Target: bifunctional coenzyme PQQ synthesis protein C/D from Pseudonocardiaceae, possibly a single domain of it.

Target sequence: MAKPKLRTGVRLTYDRTRETHVLLFPEGVLVPNATAAAVLGLCDGEATVEEITASLGERYSGVRTQEVVALLEKLADRQVVRWT

Starting minibinder: SAEERYLRVARESMAFAKRQGMTLGQAIVYILIELAQEAFGDHDKDGVLMVPVQGDEVSDELIDSVAEALNYSEEEKRELRRIARRIMPRVLQ

Folding the sequences together gives this model.
């Protein structure tokens, strides 16, 4: 199944002082919430959506594959993530 | 004071931007986002806020883009402009 990967030039980092996840790309700045940041951190082109969901389930209760897919589709629409 | 609080947020965000090697345009966007969220709180939306870089200037057009991305009212947009006009020159000098 599809394996999401951050697009080239996209970098996720964390501002410890502001306690804010920050995603940098050439055309702009994206500030994800904690759940989106966790998904983005697992988008390495090797993990499937199901594997990402399982990883999130270790930290968050009730995470479903369909919810992860919906988020990844929004990220792909914003050209942050591509499918491999 | 509120101004002291906003300046602290902007300085912290600028220090982070420098450590991350952000371009000036990226840094300006990030600082504006952090000021906006400090002023008006988190307007929880779809969990992904994205603001395009618009060159290296702090313009009303860029400030409006941040406010629109955060789904702010016209009143919040006007207030963000006021805050940014007072704070950004002091951080970018």
């Amino acid at each position: 199944m599809a394996k999401p990967k951050l697009r080239t030039g996209v970098r996720l980092t964390y501002d410890r002082t502001r306690e804010t996840h920050v995603l940098l790309f050439p055309e702009g700045v994206l500030v994800p919430n904690a759940t989106a940041a966790a998904v983005l951190g697992l988008c390495d082109g090797e993990a499937t959506v199901e594997e990402i969901t399982a990883s999130l389930g270790e930290r968050y209760s009730g995470v479903r594959t369909q919810e992860v897919v919906a988020l990844l589709e929004k990220l792909a629409d914003r050209q942050v993530v591509r499918w491999t | 004071s509120a101004e002291e609080r906003y300046l602290r947020v902007a300085r912290e965000s600028m220090a982070f931007a420098k450590r991350q090697g952000m371009t000036l345009g990226q840094a300006i966007v990030y600082i504006l986002i952090e000021l906006a969220q400090e002023a008006f709180g988190d307007h929880d939306k779809d969990g992904v806020l994205m603001v395009p870089v618009q060159g290296d200037e702090v313009s009303d057009e860029l400030i409006d883009s941040v406010a629109e991305a955060l789904n702010y009212s016209e009143e919040e947009k006007r207030e963000l402009r006021r805050i940014a006009r007072r704070i950004m020159p002091r951080v970018l000098q």

All structures and binding effects described here are computed predictions, not laboratory measurements.

## Trial 1: Positions 26 and 30

What do Gln26Met and Tyr30Gln do in the starting binder's second helix?

Result: The predicted effect is strongly negative. Binder Gln26 hydrogen-bonds to the backbone of target Phe25, while binder Tyr30 hydrogen-bonds to target Asp15 and rests against target Val22. Removing these anchors may explain the drop, but the variant cannot be placed reliably.

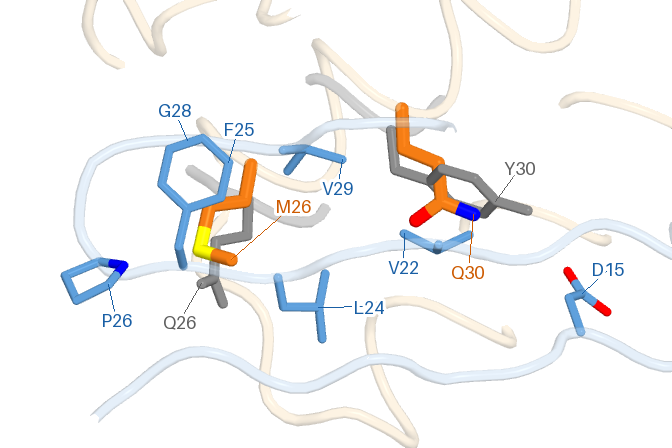
Gln26Met and Tyr30Gln, with old side chains gray, new ones orange and target residues, including Asp15, Val22 and Phe25, blue. Dashes in these pictures mark polar contacts in a single prediction; the text counts only contacts that most of the models share.

## Trial 2: Positions 16 and 30

How does the binder fare with Phe16Asn and Tyr30Lys?

Result: The pair has a large negative predicted effect. In the binder's first helix, Phe16 covers target Thr13, Tyr14, Asp15 and Val22. The edits remove two rings that share this patch, though the new contacts are too uncertain to describe.

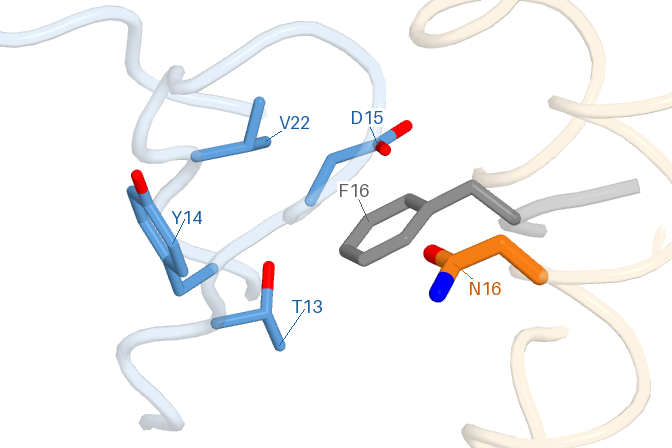
Phe16Asn beside target Thr13, Tyr14, Asp15 and Val22.

## Trial 3: Positions 12 and 16

What follows from Glu12Gln with Phe16Glu?

Result: Again, the predicted effect is strongly negative. Binder Glu12 forms a salt bridge with target Arg18, which uncharged glutamine cannot do, and binder Glu16 might repel target Asp15. Without a dependable bound structure, both explanations are tentative.

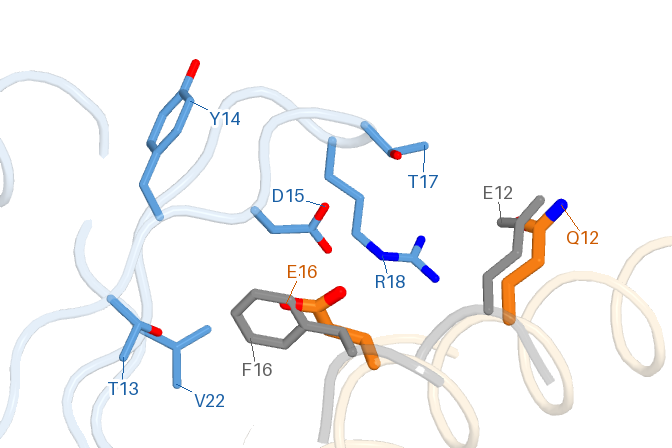
Glu12Gln and Phe16Glu near target Asp15, Thr17 and Arg18.

## Trial 4: Positions 16 and 34

What if Phe16Val and Glu34Asp shorten two helical side chains?

Result: The predicted effect is negative. Binder Val16 only grazes target Asp15, and binder Gln20 loses hydrogen bonds to target Arg11 and Thr13. Binder Asp34 keeps the salt bridge to target Arg18 but sits near the like charge of target Asp15. Lost packing and repulsion may both contribute.

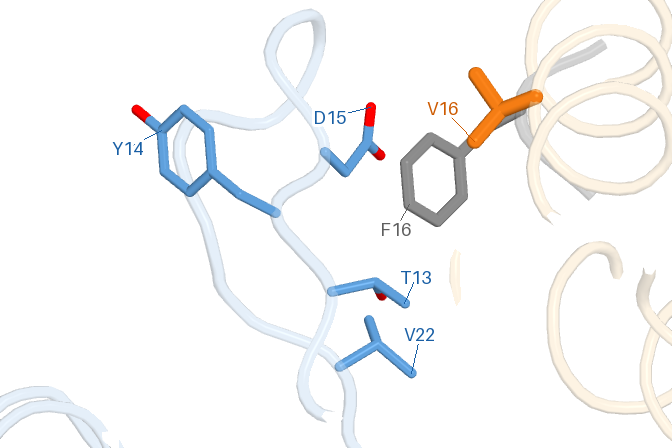
Phe16Val with target Thr13, Tyr14, Asp15 and Val22.

## Trial 5: Positions 16 and 50

How do the charges introduced by Phe16Arg and Met50Asp affect the design?

Result: Their predicted effect is strongly negative. Binder Arg16 and Asp50 form salt bridges with target Asp15 and Arg78, respectively. However, most of the ring's packing disappears, as does methionine's contact with target Phe25. The charge pairs apparently do not compensate.

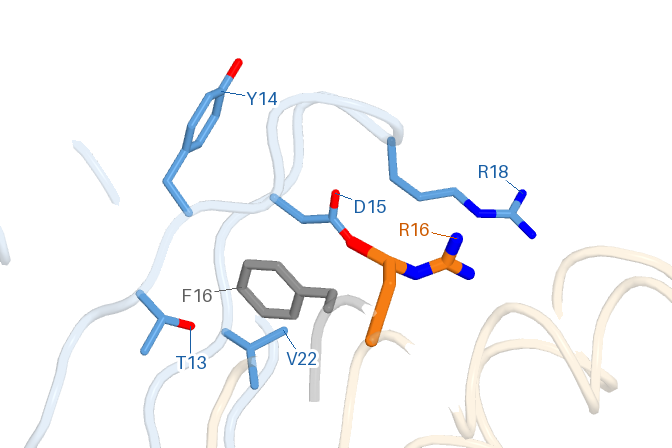
Phe16Arg near target Asp15, Arg18 and Val22.

## Trial 6: Positions 16 and 51

What comes of combining Phe16Tyr and Val51Leu?

Result: The combination is predicted to have a negative effect. Binder Tyr16 retains the ring's packing and adds hydrogen bonds to target Thr13 and Tyr14. Yet backbone hydrogen bonds vanish between binder position 51 and target Val29, and between binder Gly47 and target Asn33. Weaker strand pairing may outweigh the gains.

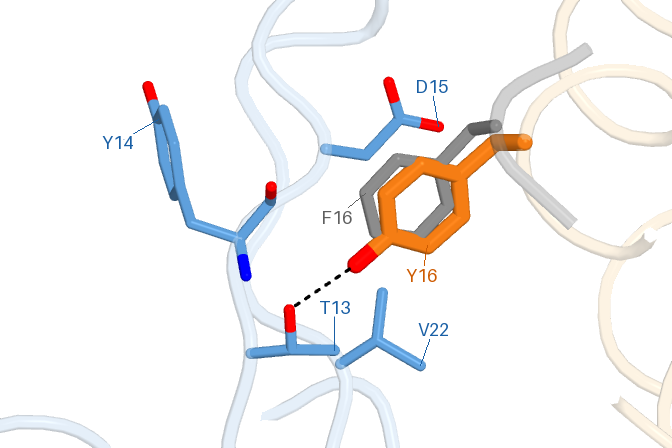
Phe16Tyr beside target Thr13, Tyr14 and Asp15.

## Trial 7: Positions 35 and 50

What happens with Leu35Val and Met50Ile?

Result: The predicted effect is positive, and both edits carry forward into the best design so far. Like methionine, binder Ile50 lies against target Phe25, Leu30 and Arg78, while binder position 35 has no lasting target contact either way. Binder Tyr30 gains contact with target Thr20. Isoleucine branches near the backbone and may suit the strand, but neither edit is tested alone.

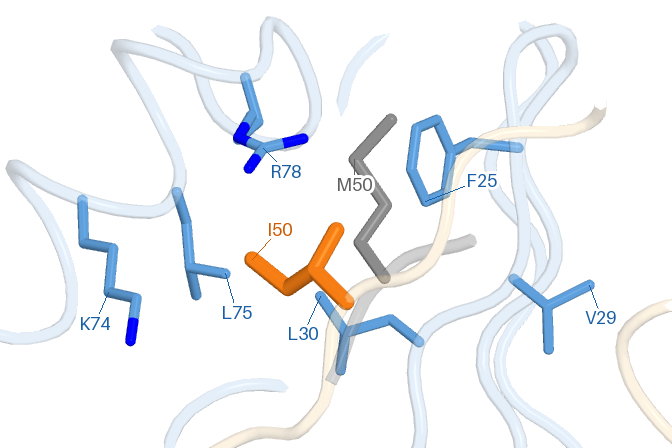
Met50Ile among target Phe25, Leu30 and Arg78.

## Trial 8: Positions 48 and 52

How does the binder's strand respond to Val48Trp and Pro52Arg?

Result: A negative effect is predicted. Binder Trp48 keeps valine's contacts with target Leu30 and Leu71 and also reaches target Ala36 and Leu75. Binder Arg52, like proline, only brushes the target, and binder Val53 loses contact with target Gly28. These contacts do not clearly explain the decline.

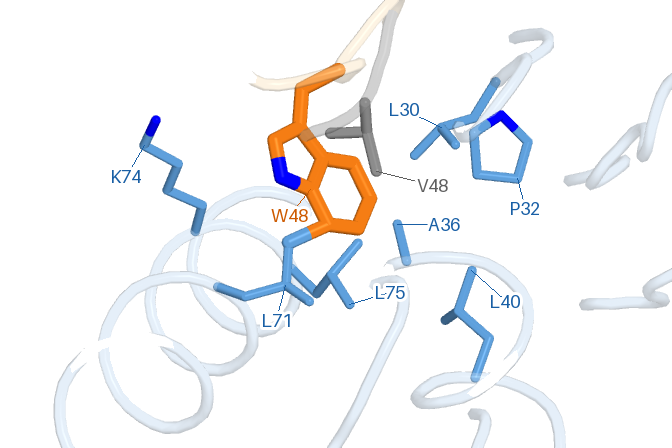
Val48Trp with target Leu30, Ala36, Leu71 and Leu75.

## Trial 9: Positions 44 and 49

What do Asp44Ser in a loop and Leu49Ile in the strand do together?

Result: They have a positive predicted effect, and both join the best design so far. Binder Ile49 preserves the backbone hydrogen bond and packing with target Val31, while binder position 44 still makes no steady contact. Binder Tyr30 gains packing against target Val29 and Val31, though some is lost elsewhere. Isoleucine may steady the strand, but serine could also contribute.

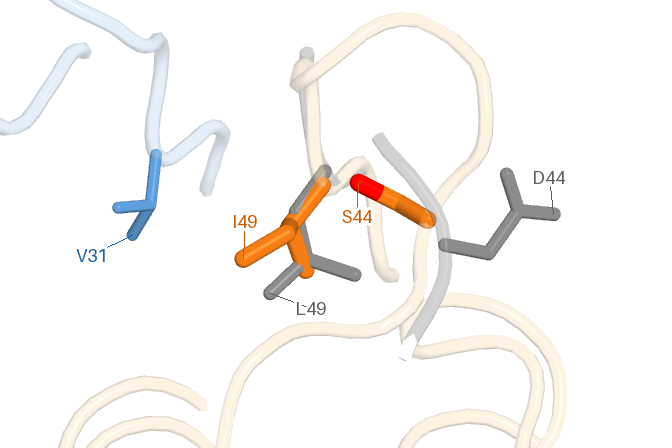
Leu49Ile and Asp44Ser, shown with target Val31.

## Trial 10: Positions 50 and 53

What changes with Ile50Asp and Val53Leu?

Result: The predicted effect is about neutral, so neither is kept. Binder Asp50 trades packing against target Phe25 and Lys74 for a salt bridge with target Arg78. Binder Leu53 reaches target Gly28, but binder positions 51 and 53 lose their backbone hydrogen bonds. Gains and losses may cancel.

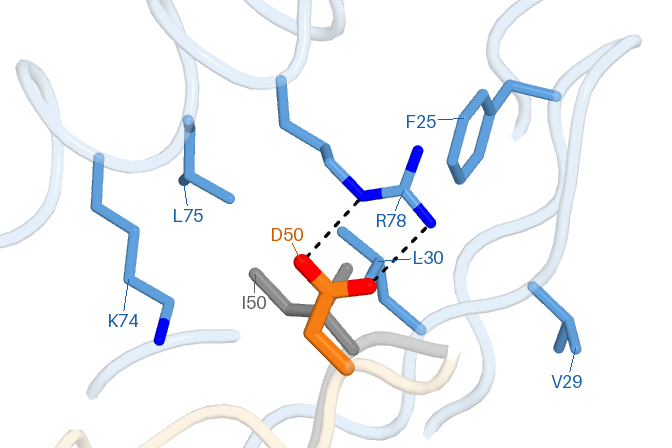
Ile50Asp near target Phe25, Lys74 and Arg78.

## Trial 11: Positions 20 and 51

What if Gln20His and Val51Tyr introduce two rings?

Result: The predicted effect is large and negative. Binder His20 keeps glutamine's hydrogen bond to target Thr13 but only part of its bonding to target Arg11. Binder Tyr51 still pairs with the backbone of target Val29, yet binder Tyr30 loses packing against target Thr20, Val29 and Val31. Either ring may disturb how the helices sit.

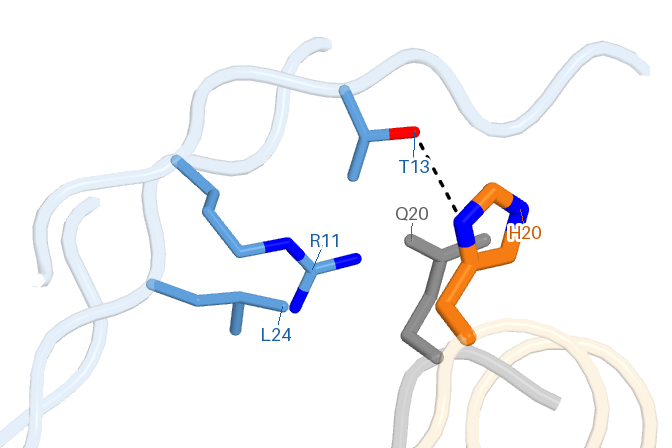
Gln20His beside target Arg11, Thr13 and Leu24.

## Trial 12: Positions 16 and 48

How does Phe16Arg fare alongside Val48Phe?

Result: Little net change is predicted, and the best design so far stands. Binder Arg16 hydrogen-bonds to target Thr13 and Thr20 but approaches the positive charge of target Arg18. Binder Phe48 reaches beyond target Leu30 to the target helix bearing Leu71, Lys74, Leu75 and Arg78. This broader packing may offset losing the ring at position 16.

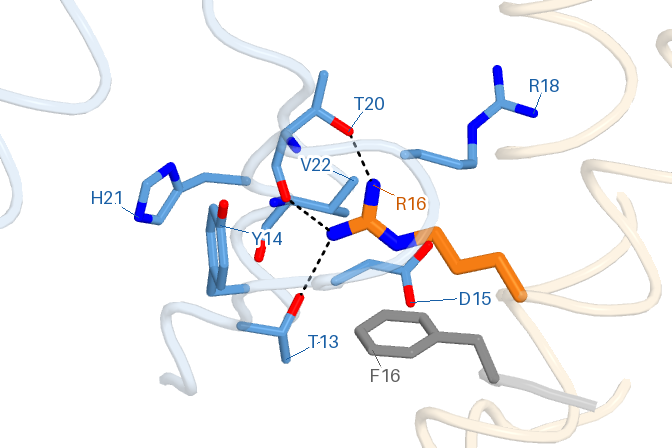
Phe16Arg with target Thr13, Arg18 and Thr20.

## Trial 13: Positions 29 and 47

What is the effect of Val29Phe with Gly47Met?

Result: The prediction is negative. Binder Met47 keeps the backbone bond to target Asn33 and adds packing against target Thr35, Ala36 and Leu71. However, binder positions 29 and 30 both lose contact with target Val29, suggesting that phenylalanine fits poorly here.

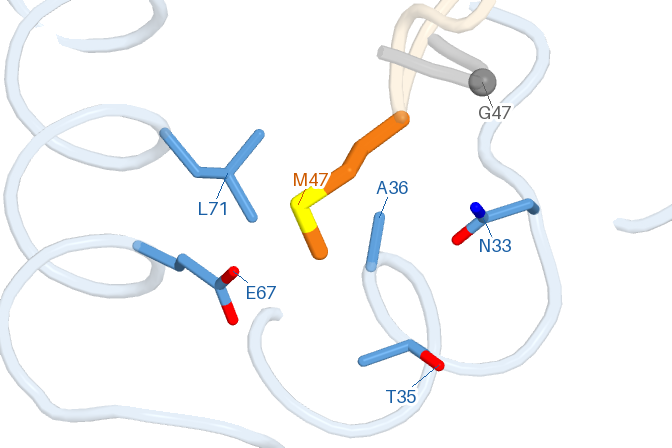
Gly47Met near target Asn33, Thr35, Ala36 and Leu71.

## Trial 14: Positions 34 and 53

Where do Glu34Met and Val53Ile leave the design?

Result: The predicted effect is roughly neutral, and neither carries forward. Binder Met34 exchanges a salt bridge to target Arg18 for packing against target Arg18, Thr20 and Val31, while binder Ile53 adds contact with target Gly28. Packing may stand in for the charge pair.

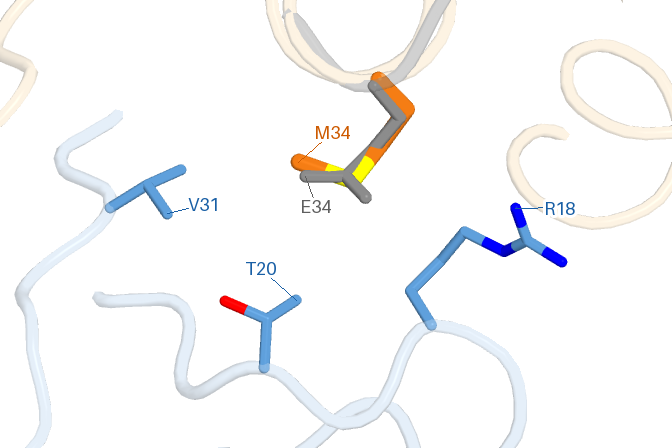
Glu34Met among target Arg18, Thr20 and Val31.

## Trial 15: Positions 16 and 50

What do Phe16Leu and Ile50Pro bring?

Result: They bring a negative predicted effect. Of the ring's packing partners, binder Leu16 retains only target Asp15, and binder Pro50 no longer reaches target Phe25 or Lys74. Reduced coverage is a plausible cause, and proline generally suits strands poorly.

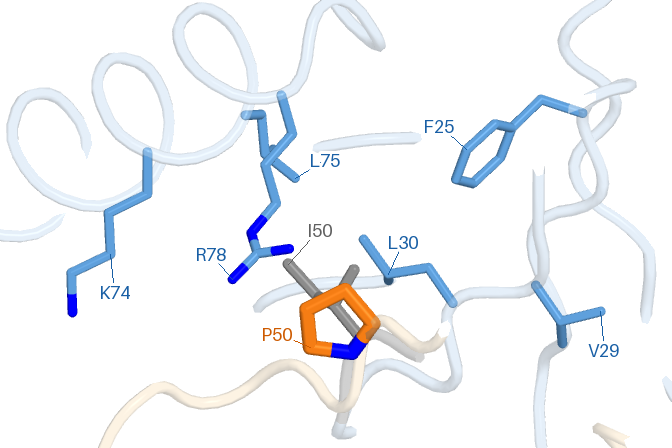
Ile50Pro beside target Phe25, Leu30, Lys74 and Arg78.

## Trial 16: Positions 29 and 49

What happens when Val29Phe accompanies Ile49Leu?

Result: A strongly negative effect is predicted. Binder Phe29 again loses contact with target Val29, and the backbone hydrogen bonds from binder positions 47, 49 and 51 disappear. Since Leu49 pairs normally in the starting binder, the bulky ring may be prying the strand away, though the edits are not separated.

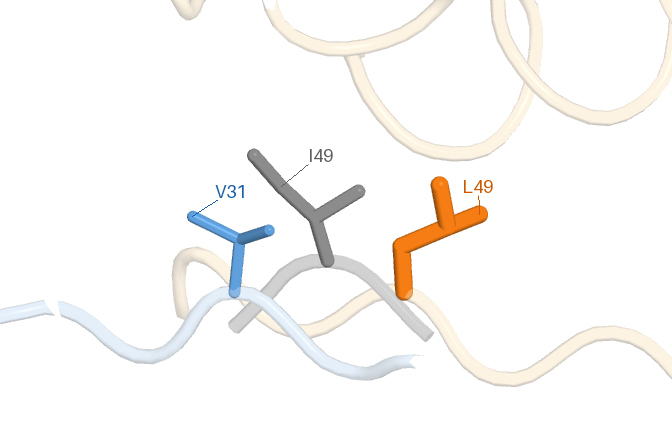
Ile49Leu with target Val31.

## Trial 17: Positions 29 and 50

How do Val29Ile and Ile50Met compare with the best design so far?

Result: Their predicted effect is about neutral, and they are set aside. Binder Ile29 still touches target Val29, and binder Met50 retains target Phe25, Leu30 and Arg78 but not Lys74. Similar hydrophobic side chains appear to preserve the fit.

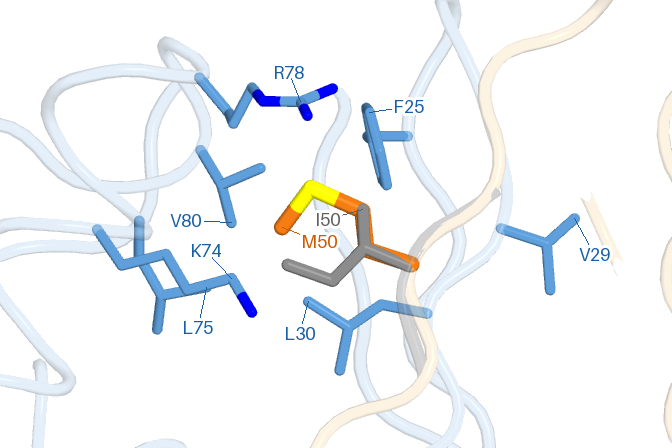
Ile50Met near target Phe25, Leu30 and Arg78.

## Trial 18: Positions 53 and 64

What follows from Val53Ile and Asp64Ser?

Result: Essentially no change is predicted, so neither is adopted. Binder Ile53 keeps the backbone bond to target Glu27 and adds contact with target Gly28. Position 64, in the binder's third helix, has no stable target contact before or after, consistent with the outcome.

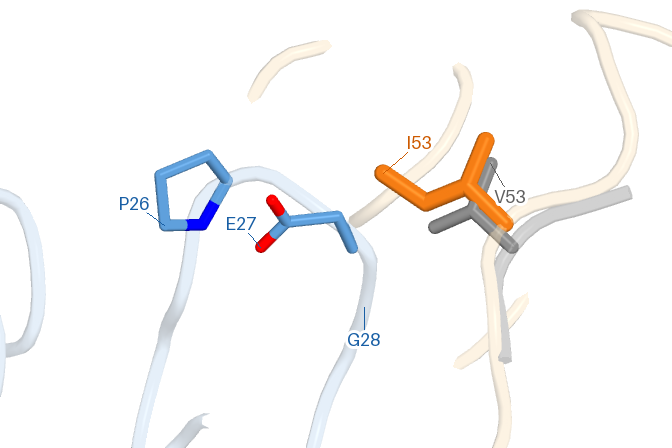
Val53Ile beside target Pro26, Glu27 and Gly28.

## What the predictions favor

The best design overall comes from trial 9. It carries Leu35Val, Asp44Ser, Leu49Ile and Met50Ile, whose combined predicted effect relative to the start is strongly positive.

Final sequence: SAEERYLRVARESMAFAKRQGMTLGQAIVYILIEVAQEAFGDHSKDGVIIVPVQGDEVSDELIDSVAEALNYSEEEKRELRRIARRIMPRVLQ

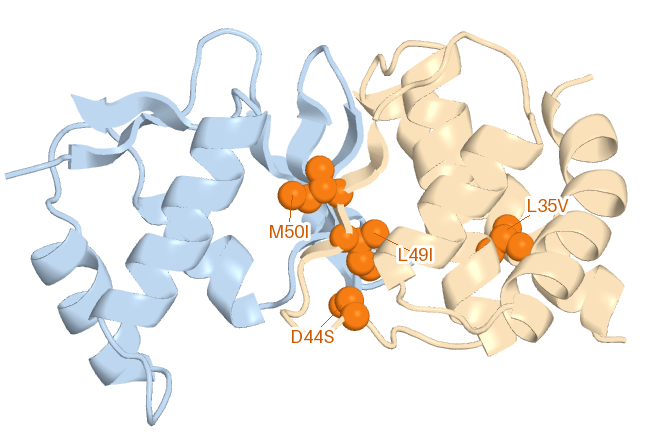
The final complex, with the target pale blue, the binder pale orange and side chains that differ from the start as orange spheres.

The predictions favor a binder whose backbone at positions 47, 49, 51 and 53 pairs with target Asn33, Val31, Val29 and Glu27, respectively. Branched hydrophobic residues suit this stretch: valine at 48 and 51, and isoleucine at 49 and 50.

On the binder's helices, they favor aromatic Phe16 and Tyr30 around target Asp15 and Val22, hydrogen-bonding Gln20 beside target Arg11 and Thr13, and a compact valine or isoleucine at 29. Acidic binder residues 34 and 38 meet target Arg18, although methionine at 34 appears tolerated.

Because the edits come in pairs, the cautions are inferences. The predictions disfavor phenylalanine at binder position 29, larger residues at 51, replacing Tyr30, and giving up the ring at 16 without compensating contacts. Above all, they favor keeping helix packing and strand pairing intact together over simply adding contacts.